# A nanobody against an OB domain protein from Thermofilum

A leucine on a β-strand, with glutamates scattered around it, is the landmark of this site on an OB domain-containing protein from Thermofilum. Every structure and binding outcome below is a computational prediction, not a measurement.

Target sequence: MVEYVVDAFLKVKPEEVSPENILAEGPNYYLAIEWKGVILKARKLCVVGFVGEIRVRGRFTDVLVKSGEPYVTVRIWEERSRILEQTRVAEGAPVKVMGVLRVFRENPYITPVILRKVDSRYLEYFHRRMVEERDSIASYVRKLSGE

Starting nanobody: QVQLVESGGGLVQAGDSLRLSCAASGRTSSPHGMGWFRQALGKEREFVAVISWSGDSTYYTDSVKGRFTISRDNAKNTVYLQMNSLKPEDTAVYYCARPRLLYRDLVGPEEFYAYWGQGTQVTVSS

The predicted pose of the binder on its target:
């Protein structure tokens, strides 16, 4: 099956950011999404979901985000605390997260570049765009491998 | 939901051969290695063999080198353990396992494995 590194923020579901989908390849970690005969590999991720638990820890805050089960952990390091202050997220809020995949002790999390509130109707639109974008990328990749 | 099912165990005589199979379901195209482990009665589970996704890299515990061969058929989602020149000390329940993450490289330590089959008994009589 053809593997392709997506050099952009790949739209994914929170539940897809889980250990069984993390590809470890030398020093690198990717989220691996199998889609229509192609494995899409991404380090930059975009997710939407509802804020669950917010856990303040010493040097970072974890915001759990879900659209089903399980959550994805969004980790905001202390030096980037303005993201939380500006967004004022609360439990139950629908949010969009754009960030970088990280892995610690085999547990994936996202370090956000953007965390913002969205309208709850945006979630369905996001999922439609996610499918359309995956279809487009997979089609392009299959044509390249056919050469 | 990864599920692993071992088969091919049984009762054999010393010097005999057996071929174990490990059929995987759920994720069928994932680029990850697989491992075989075994546990004899009253002992801790021990590493036997591991294989990379491509099948090009393998690694064996010392006691089975030259006698056992791990292989895989990715089209069938199946990993095999060919066991030749069996000895009574090879008597154990044999487990196949998949790592928690999709490690493309070989992974030997048991703590990296999260998905385990039910096991298949191999008994080697003298």
């Amino acid at each position: 099956m053809v593997e392709y590194v997506v050099d952009a923020f790949l739209k994914v579901k929170p539940e897809e950011v889980s250990p069984e989908n993390i590809l470890a390849e030398g020093p690198n970690y990717y989220l691996a999404i199998e889609w229509k005969g192609v494995i899409l590999k991404a380090r930059k991720l975009c997710v939407v979901g509802f804020v669950g638990e917010i856990r303040v820890r010493g040097r970072f805050t974890d915001v759990l985000v879900k659209s089903g089960e399980p959550y994805v952990t969004v980790r905001i390091w202390e030096e980037r605390s303005r993201i939380l202050e500006q967004t004022r997220v609360a439990e139950g809020a629908p949010v969009k997260v754009m960030g970088v995949l990280r892995v610690f002790r085999e547990n994936p999390y996202i370090t956000p570049v953007i965390l913002r509130k969205v309208d709850s109707r945006y979630l369905e639109y996001f999922h439609r765009r996610m499918v359309e974008e995956r279809d487009s990328i997979a089609s392009y990749v299959r044509k390249l491998s056919g050469e | 939901q990864v599920q692993l099912v071992e088969s091919g165990g049984g009762l054999v005589q010393a010097g005999d051969s057996l071929r174990l199979s490990c059929a995987a379901s759920g994720r069928t195209s994932s680029p990850h290695g697989m491992g075989w482990f075994r546990q004899a009665l009253g002992k801790e589970r021990e590493f036997v063999a591991v294989i990379s996704w491509s099948g090009d890299s393998t690694y064996y515990t010392d006691s089975v080198k030259g006698r056992f061969t791990i292989s895989r058929d990715n089209a069938k989602n199946t990993v095999y353990l060919q066991m030749n020149s069996l000895k009574p000390e090879d008597t154990a329940v044999y487990y196949c396992a998949r790592p928690r993450l999709l490690y493309r490289d070989l992974v030997g330590p048991e703590e990296f494995y999260a998905y385990w089959g039910q096991g298949t008994q191999v008994t080697v009589s003298s």

Numbering is sequential along each chain, with no antibody scheme applied. Mutations are always in the binder, and each mutant is built from and compared with the reference, meaning the best design so far.

## CDR3 along the Leu23 strand

The first mutant combines Leu101Tyr, Leu102Val and Phe112Arg. Leu101 sits against target Pro19, Ile22, Tyr29 and Glu106, Leu102 lies along target Glu20 to Leu23, and Phe112 touches Glu106. Computed for this trio: much weaker binding. No reliable pose emerges. Tyrosine may crowd the recess around position 101, but the mutations cannot be separated.

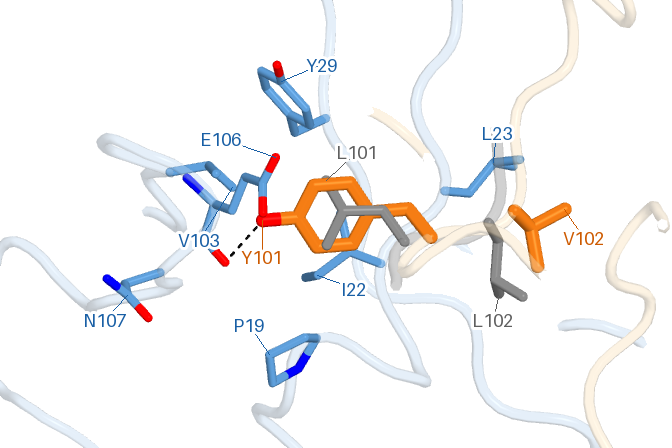
Leu101Tyr and Leu102Val near target Pro19, Ile22, Leu23 and Tyr29, with old side chains gray, new ones orange and target residues blue. Throughout, dashed lines are the polar contacts of just the one model drawn; the description keeps to bonds found in a majority of the models.

Next come Arg100Lys, Leu102Phe and Arg104Tyr. Arg100 forms a salt bridge with target Glu106, Leu102 pairs its backbone with target Ile22 and Ala24, and Arg104 bridges to target Glu3 and Glu25. The predicted effect on binding is a large reduction. The binder finds no convincing placement, perhaps because charge pairing is lost as bulky rings arrive.

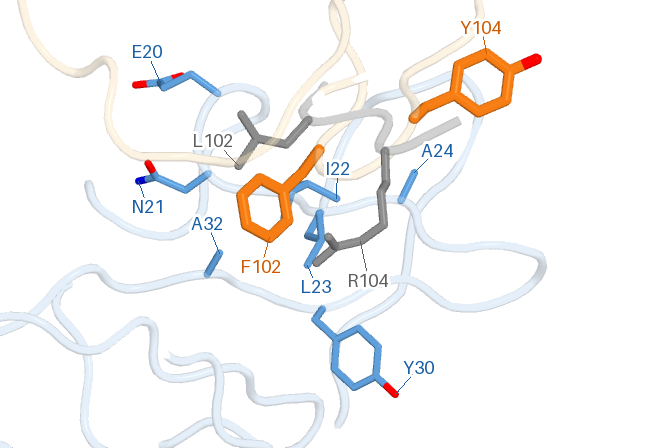
Leu102Phe and Arg104Tyr laid onto the earlier pose, beside target Glu20 to Ala24.

Leu102Asn alone puts an amide in place of the hydrocarbon lying along target Glu20 to Leu23. With it, the binder likely ranks above the reference. Asn102 keeps the backbone pairing and the Leu23 contact, and its side chain hydrogen-bonds to the target backbone at Glu20 and Ile22, probably satisfying polar groups that leucine could only cover. Binder Trp53 gains contact with target Glu3, Leu23 and Ile39, while Ser29, Pro31 and Phe112 each give up some packing. This becomes the reference.

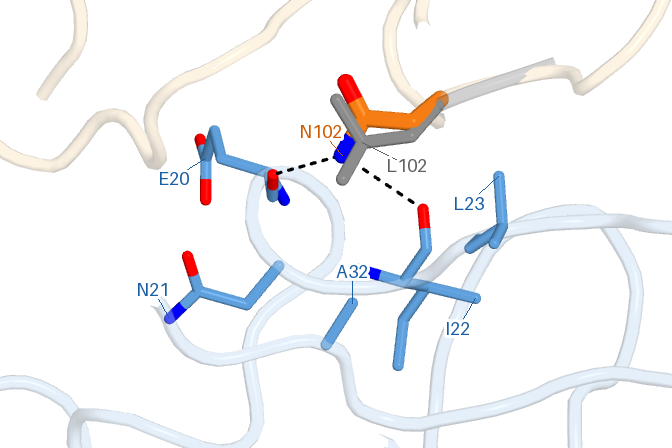
Leu102Asn beside target Glu20, Asn21, Ile22 and Leu23.

Asn102Ala removes the amide that bonds to the target backbone. Computed for this mutant: weaker binding. Backbone pairing and Leu23 contact survive, but the side-chain hydrogen bonds go, as does the packing of binder Trp53. The amide seems to contribute more than a small size.

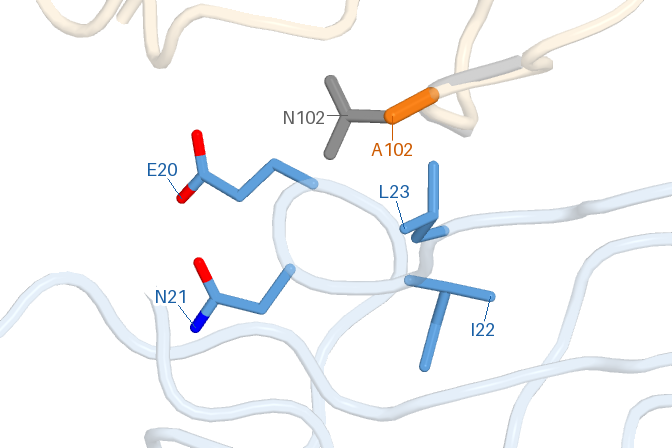
Asn102Ala beside target Glu20 to Leu23.

Ser30Gly, Asn102Tyr and Arg104Lys alter a serine that grazes target Glu34 and Ile39, the backbone-binding amide, and the partner of target Glu3 and Glu25. The modelled effect on binding is a large reduction, with no dependable pose. Tyrosine may fit the strand poorly, and lysine keeps the charge without arginine's broad hydrogen-bonding group, but no single cause is isolated.

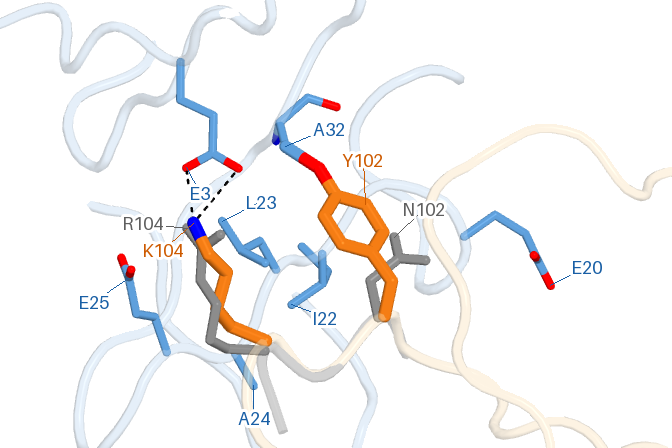
Asn102Tyr and Arg104Lys near target Glu3, Glu20, Leu23 and Glu25.

## The acidic borders and the strand between them

Ser29Arg changes a CDR1 residue that, in this reference, hydrogen-bonds to the backbone of target Glu20. With it, the binder likely ranks below the reference. Arg29 loses that bond and only brushes target Glu34. A positive charge near glutamates apparently earns little unless it is placed to pair with one.

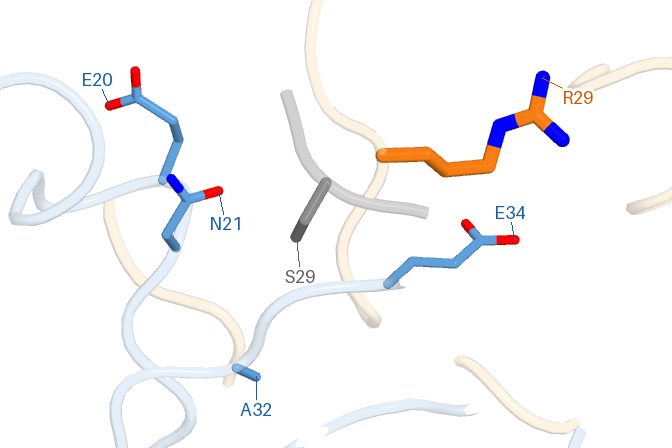
Ser29Arg near target Glu20, Asn21 and Glu34.

Arg104Ser shortens the side chain that bridges to target Glu3 and Glu25, close to the like charge of target Lys41. Computed for this mutation: much weaker binding. Ser104 still pairs with the Ala24 backbone and touches Glu25, but the salt bridges are gone. They probably far outweigh any repulsion from Lys41.

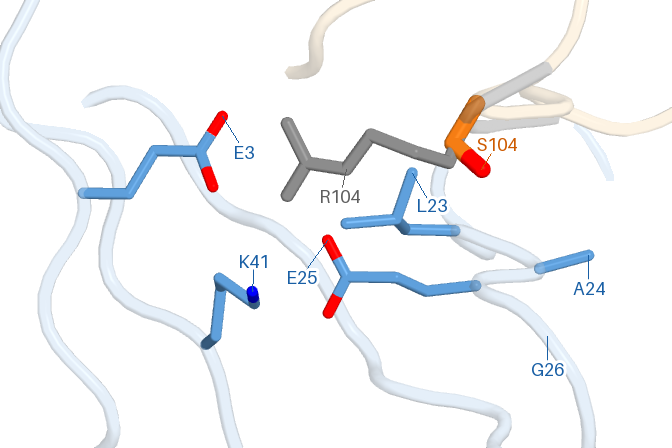
Arg104Ser near target Glu3, Glu25 and Lys41.

Thr28Asp, Asn102Arg and Tyr115Lys replace the amide on the strand and a threonine and tyrosine that only skim target Glu20. Judged against the reference, the predicted effect on binding is a reduction. Arg102 gains a salt bridge to target Glu34 but loses the side-chain bonds to the backbone, Asp28 puts negative charge beside Glu20, and Lys115 makes no lasting contact. The new bridge seems not to repay the combined costs.

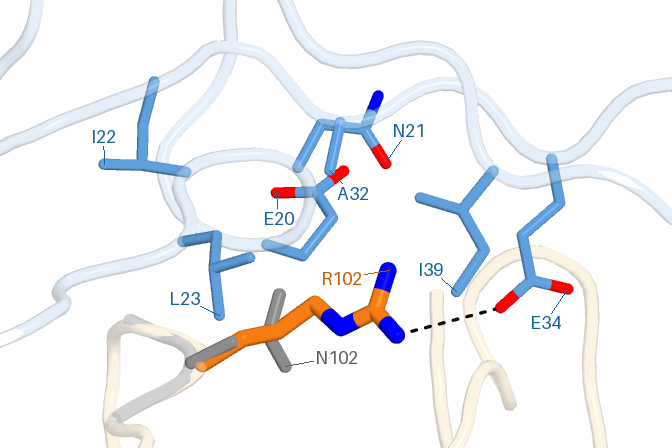
Asn102Arg near target Glu20, Leu23 and Glu34.

Asn102Asp keeps the shape of the residue bonded to target Glu20 and Ile22 but makes it an acid. With it, the binder likely ranks far below the reference, and no credible pose is found. Aspartate lacks the amide's hydrogen-bond donor, so it would probably face backbone carbonyls with a negative charge, on an already acidic surface.

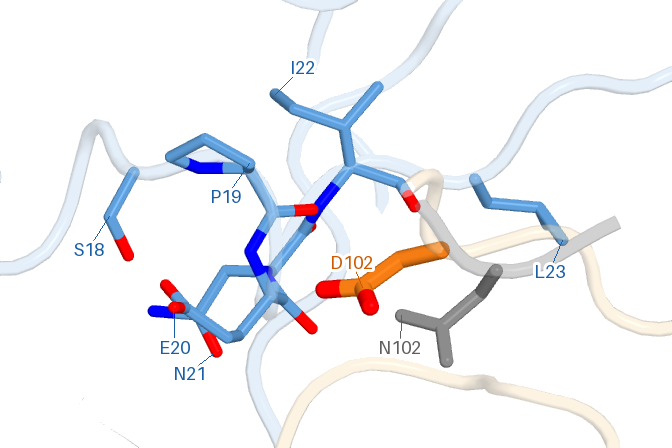
Asn102Asp laid onto the earlier pose, beside target Pro19 to Leu23.

Pro31Asp, Trp53Gly and Arg104Gly remove a proline touching target Ile39, a tryptophan covering Glu3, Leu23 and Ile39, and the arginine bridging to Glu3 and Glu25. Computed for the set: much weaker binding, without a settled pose. Given the serine result, losing Arg104 could be enough, so this says little about the other positions.

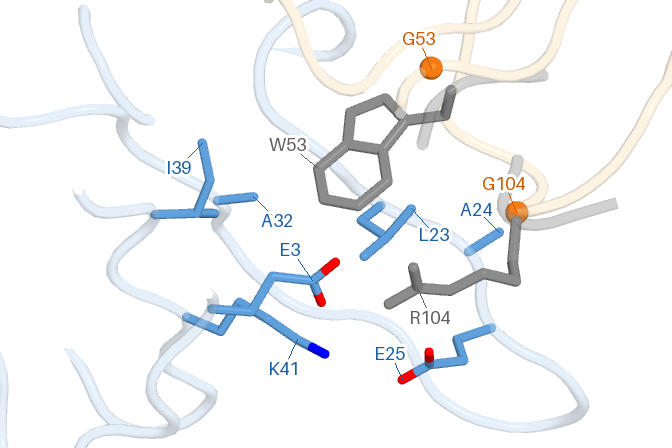
Arg104Gly and Trp53Gly laid onto the earlier pose, near target Glu3, Leu23, Glu25 and Ile39.

Asn102Ser offers a shorter polar group in place of the amide bonded to target Glu20 and Ile22. The predicted effect on binding is a reduction. Serine reaches the Glu20 backbone, but its side chain misses Ile22. Binder Arg98 picks up Glu20 while Trp53 leaves Glu3 and Leu23. A hydroxyl appears to do only part of the amide's job.

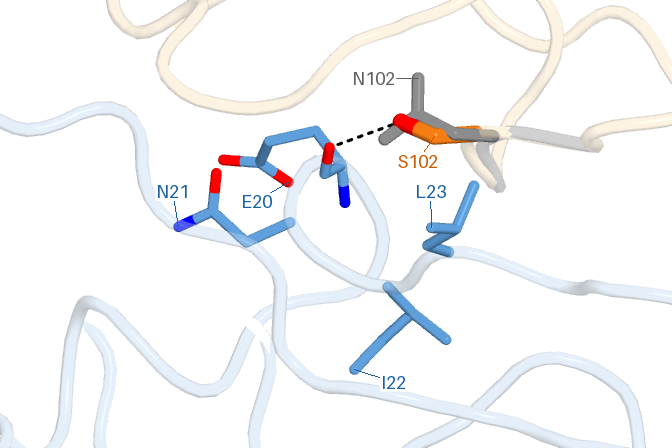
Asn102Ser beside target Glu20 to Leu23.

## The Pro19 recess and the CDR1 patch

Pro31Leu, Arg100His and Tyr115Lys come together. Pro31 touches target Ile39, and Tyr115 skims target Glu20. Arg100 rests on target Pro19 and Glu106, here hydrogen-bonding to Asn107 and the Glu106 backbone. With these mutations, the binder likely ranks below the reference. Leu31 keeps Ile39, His100 keeps everything except the Asn107 bond, and Lys115 has no stable partner. Binder Ser30 gains a bond to Glu34, while Trp53 slips off Leu23. Either loss might contribute.

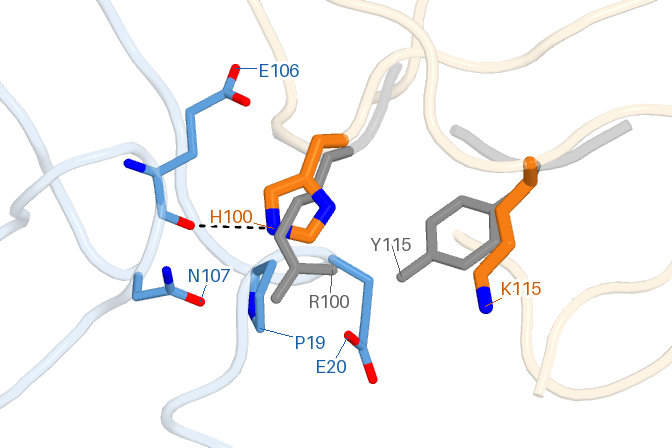
Arg100His and Tyr115Lys near target Pro19, Glu20, Glu106 and Asn107.

Leu101Ile swaps isomers in the recess formed by target Pro19, Ile22, Tyr29 and Glu106. Computed for this mutation: tighter binding. Isoleucine touches the same residues, so the contacts do not explain the gain. Its β-branching may fit better or favor an extended backbone beside the strand. Ile101 joins Asn102 in the reference.

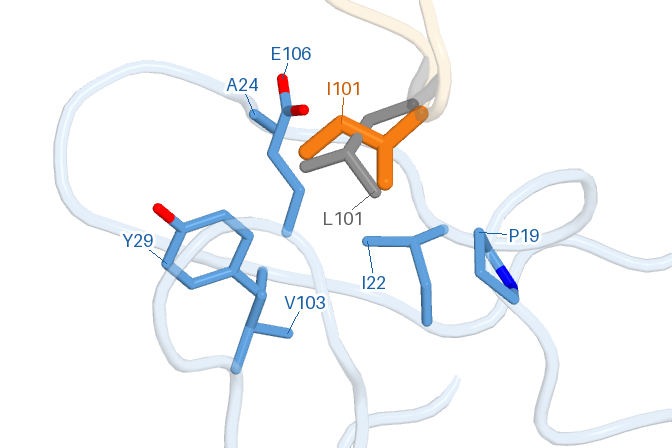
Leu101Ile among target Pro19, Ile22, Tyr29 and Glu106.

Ser30Val, Trp53Tyr and Phe112His change a serine grazing target Glu34 and Ile39, the tryptophan over Glu3, Leu23 and Ile39, and a phenylalanine that now has no steady partner. The predicted effect on binding is an improvement. Val30 settles on target Leu23 and Ala32, His112 hydrogen-bonds to Glu106, and Tyr53 makes no persistent contact. Binder Pro31 shifts from Ile39 to Leu23, and Ser29 trades its Glu20 bond for contact with target Met1. CDR1 plausibly takes over covering Leu23 from the tryptophan, though no mutation can claim the credit alone. All three are carried forward.

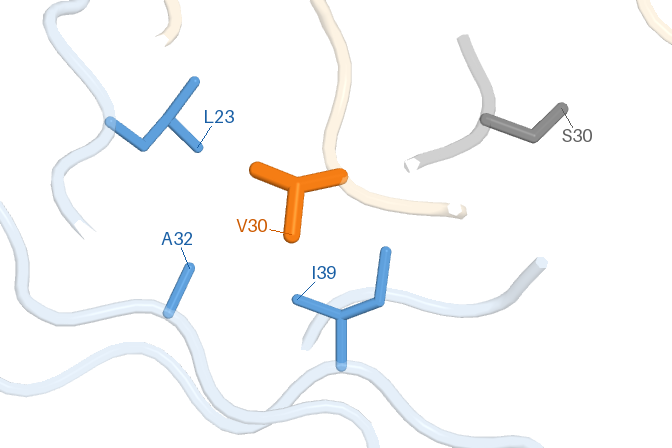
Ser30Val near target Leu23, Ala32 and Ile39, with the old binder laid onto the new pose.

## Around Leu23 and Glu106

Asn102Ser returns on this new background, where the amide still bonds to target Glu20 and Ile22. With it, the binder likely ranks far below the reference. This time serine makes no side-chain hydrogen bond, and binder Val30 and Pro31 both lose Leu23. Asn102 may therefore also help hold CDR1 in position.

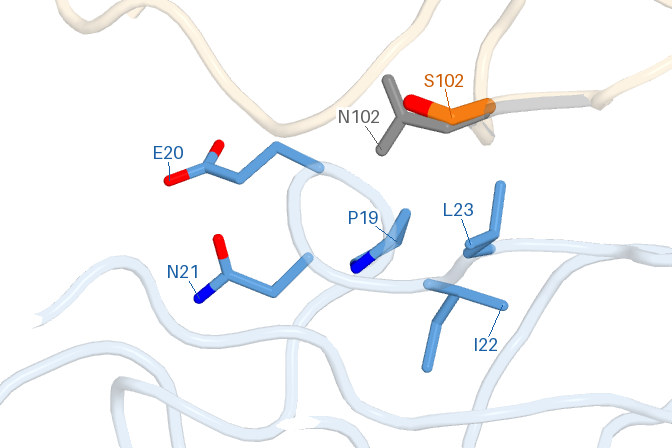
Asn102Ser beside target Pro19 to Leu23.

Pro31Gly, Ile101Leu and His112Gly remove the proline on target Glu3 and Leu23, restore leucine in the Pro19 recess, and strip the histidine from target Glu106. Computed for the combination: much weaker binding. Gly31 hardly reaches Leu23, Gly112 loses Glu106, and Leu101 keeps the usual neighbors. The reversal undoes an earlier gain, and the glycines probably add flexibility as well as removing contacts.

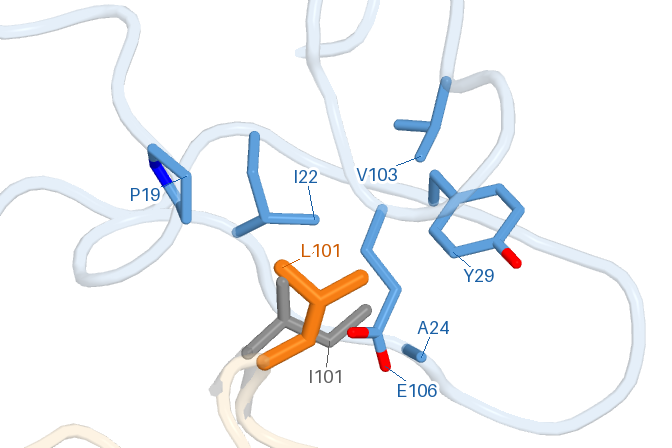
Ile101Leu among target Pro19, Ile22, Tyr29 and Glu106.

Pro31Phe, Tyr103Leu and Tyr115Ile alter that same proline, a tyrosine that rests on target Ala24 and hydrogen-bonds to Glu106, and the tyrosine skimming target Glu20. The modelled effect on binding is a large reduction. Phe31 adds contact with Ile39, but Leu103 only grazes the strand and Ile115 has no steady partner. Binder Val30 loses Leu23, and His112 loses its Glu106 bond. The large ring may displace CDR1 while leucine underfills the tyrosine's place.

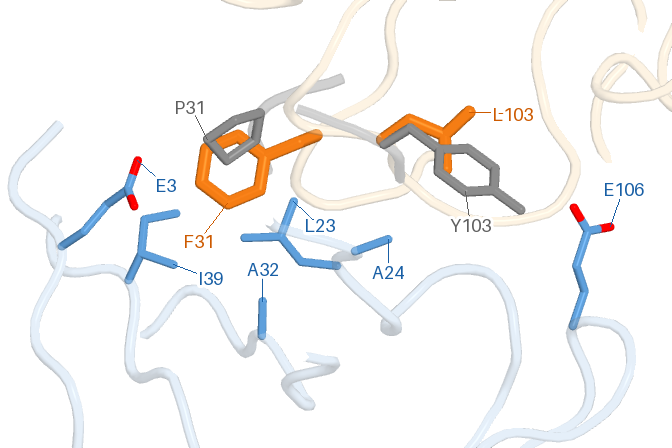
Pro31Phe and Tyr103Leu near target Glu3, Leu23, Ala24, Ile39 and Glu106.

Tyr103His puts a smaller ring in place of the one contacting target Ala24 and Glu106. With it, the binder likely ranks alongside the reference. His103 stays on Ala24 but drops the Glu106 bond, while binder Arg100 gains one to the Glu106 backbone. The tyrosine's hydrogen bond thus looks dispensable, at least with that compensation. The reference keeps Tyr103.

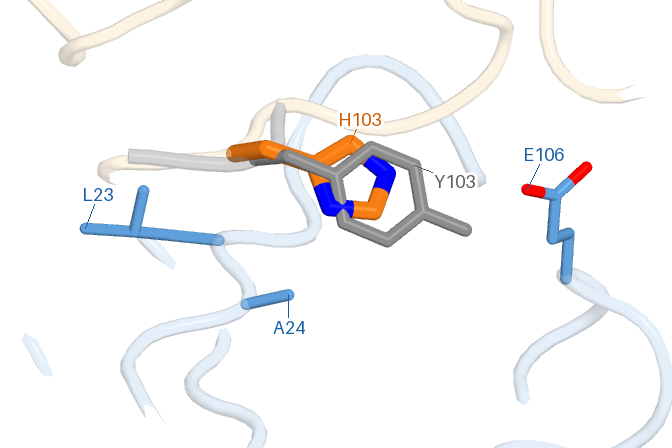
Tyr103His near target Leu23, Ala24 and Glu106.

## What the target wants

The best design carries Ser30Val, Trp53Tyr, Leu101Ile, Leu102Asn and Phe112His. It is predicted to bind far better than the starting nanobody, with a confidently modelled interface.

Final sequence: QVQLVESGGGLVQAGDSLRLSCAASGRTSVPHGMGWFRQALGKEREFVAVISYSGDSTYYTDSVKGRFTISRDNAKNTVYLQMNSLKPEDTAVYYCARPRINYRDLVGPEEHYAYWGQGTQVTVSS

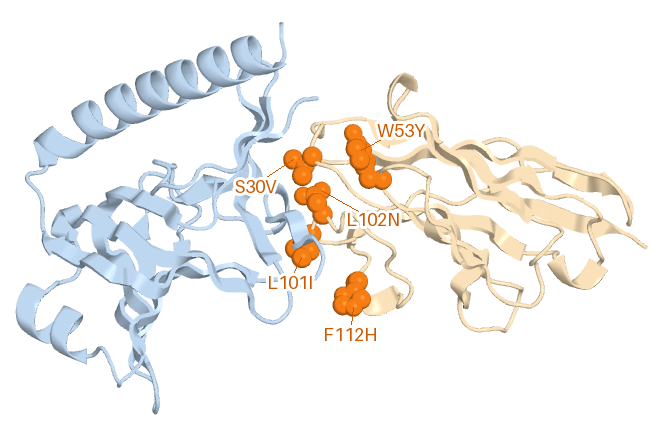
The final complex, with the target pale blue, the binder pale orange and side chains that differ from the start as orange spheres.

The predictions favor a CDR3 that pairs its backbone with target Ile22 and Ala24. The clearest side-chain preferences are isoleucine over leucine at binder position 101 in the Pro19 recess, asparagine at 102 to bond to the target backbone, and arginine at 104 to bridge to target Glu3 and Glu25. Position 103 accepts tyrosine or histidine against Ala24.

Around that core, the favored design covers target Leu23 with compact, nonpolar Val30 and Pro31, bonds Ser29 to target Glu34, and meets target Glu106 with Arg100 and His112. Positions 30, 31, 100 and 112 were only changed in combinations, so their individual roles are less certain.

The predictions argue against an acid or a shortened side chain at 102, against losing the arginine at 104, and against arginine at 29. Aromatic rings at 101 or 102 also look unpromising, though they appeared only alongside other mutations.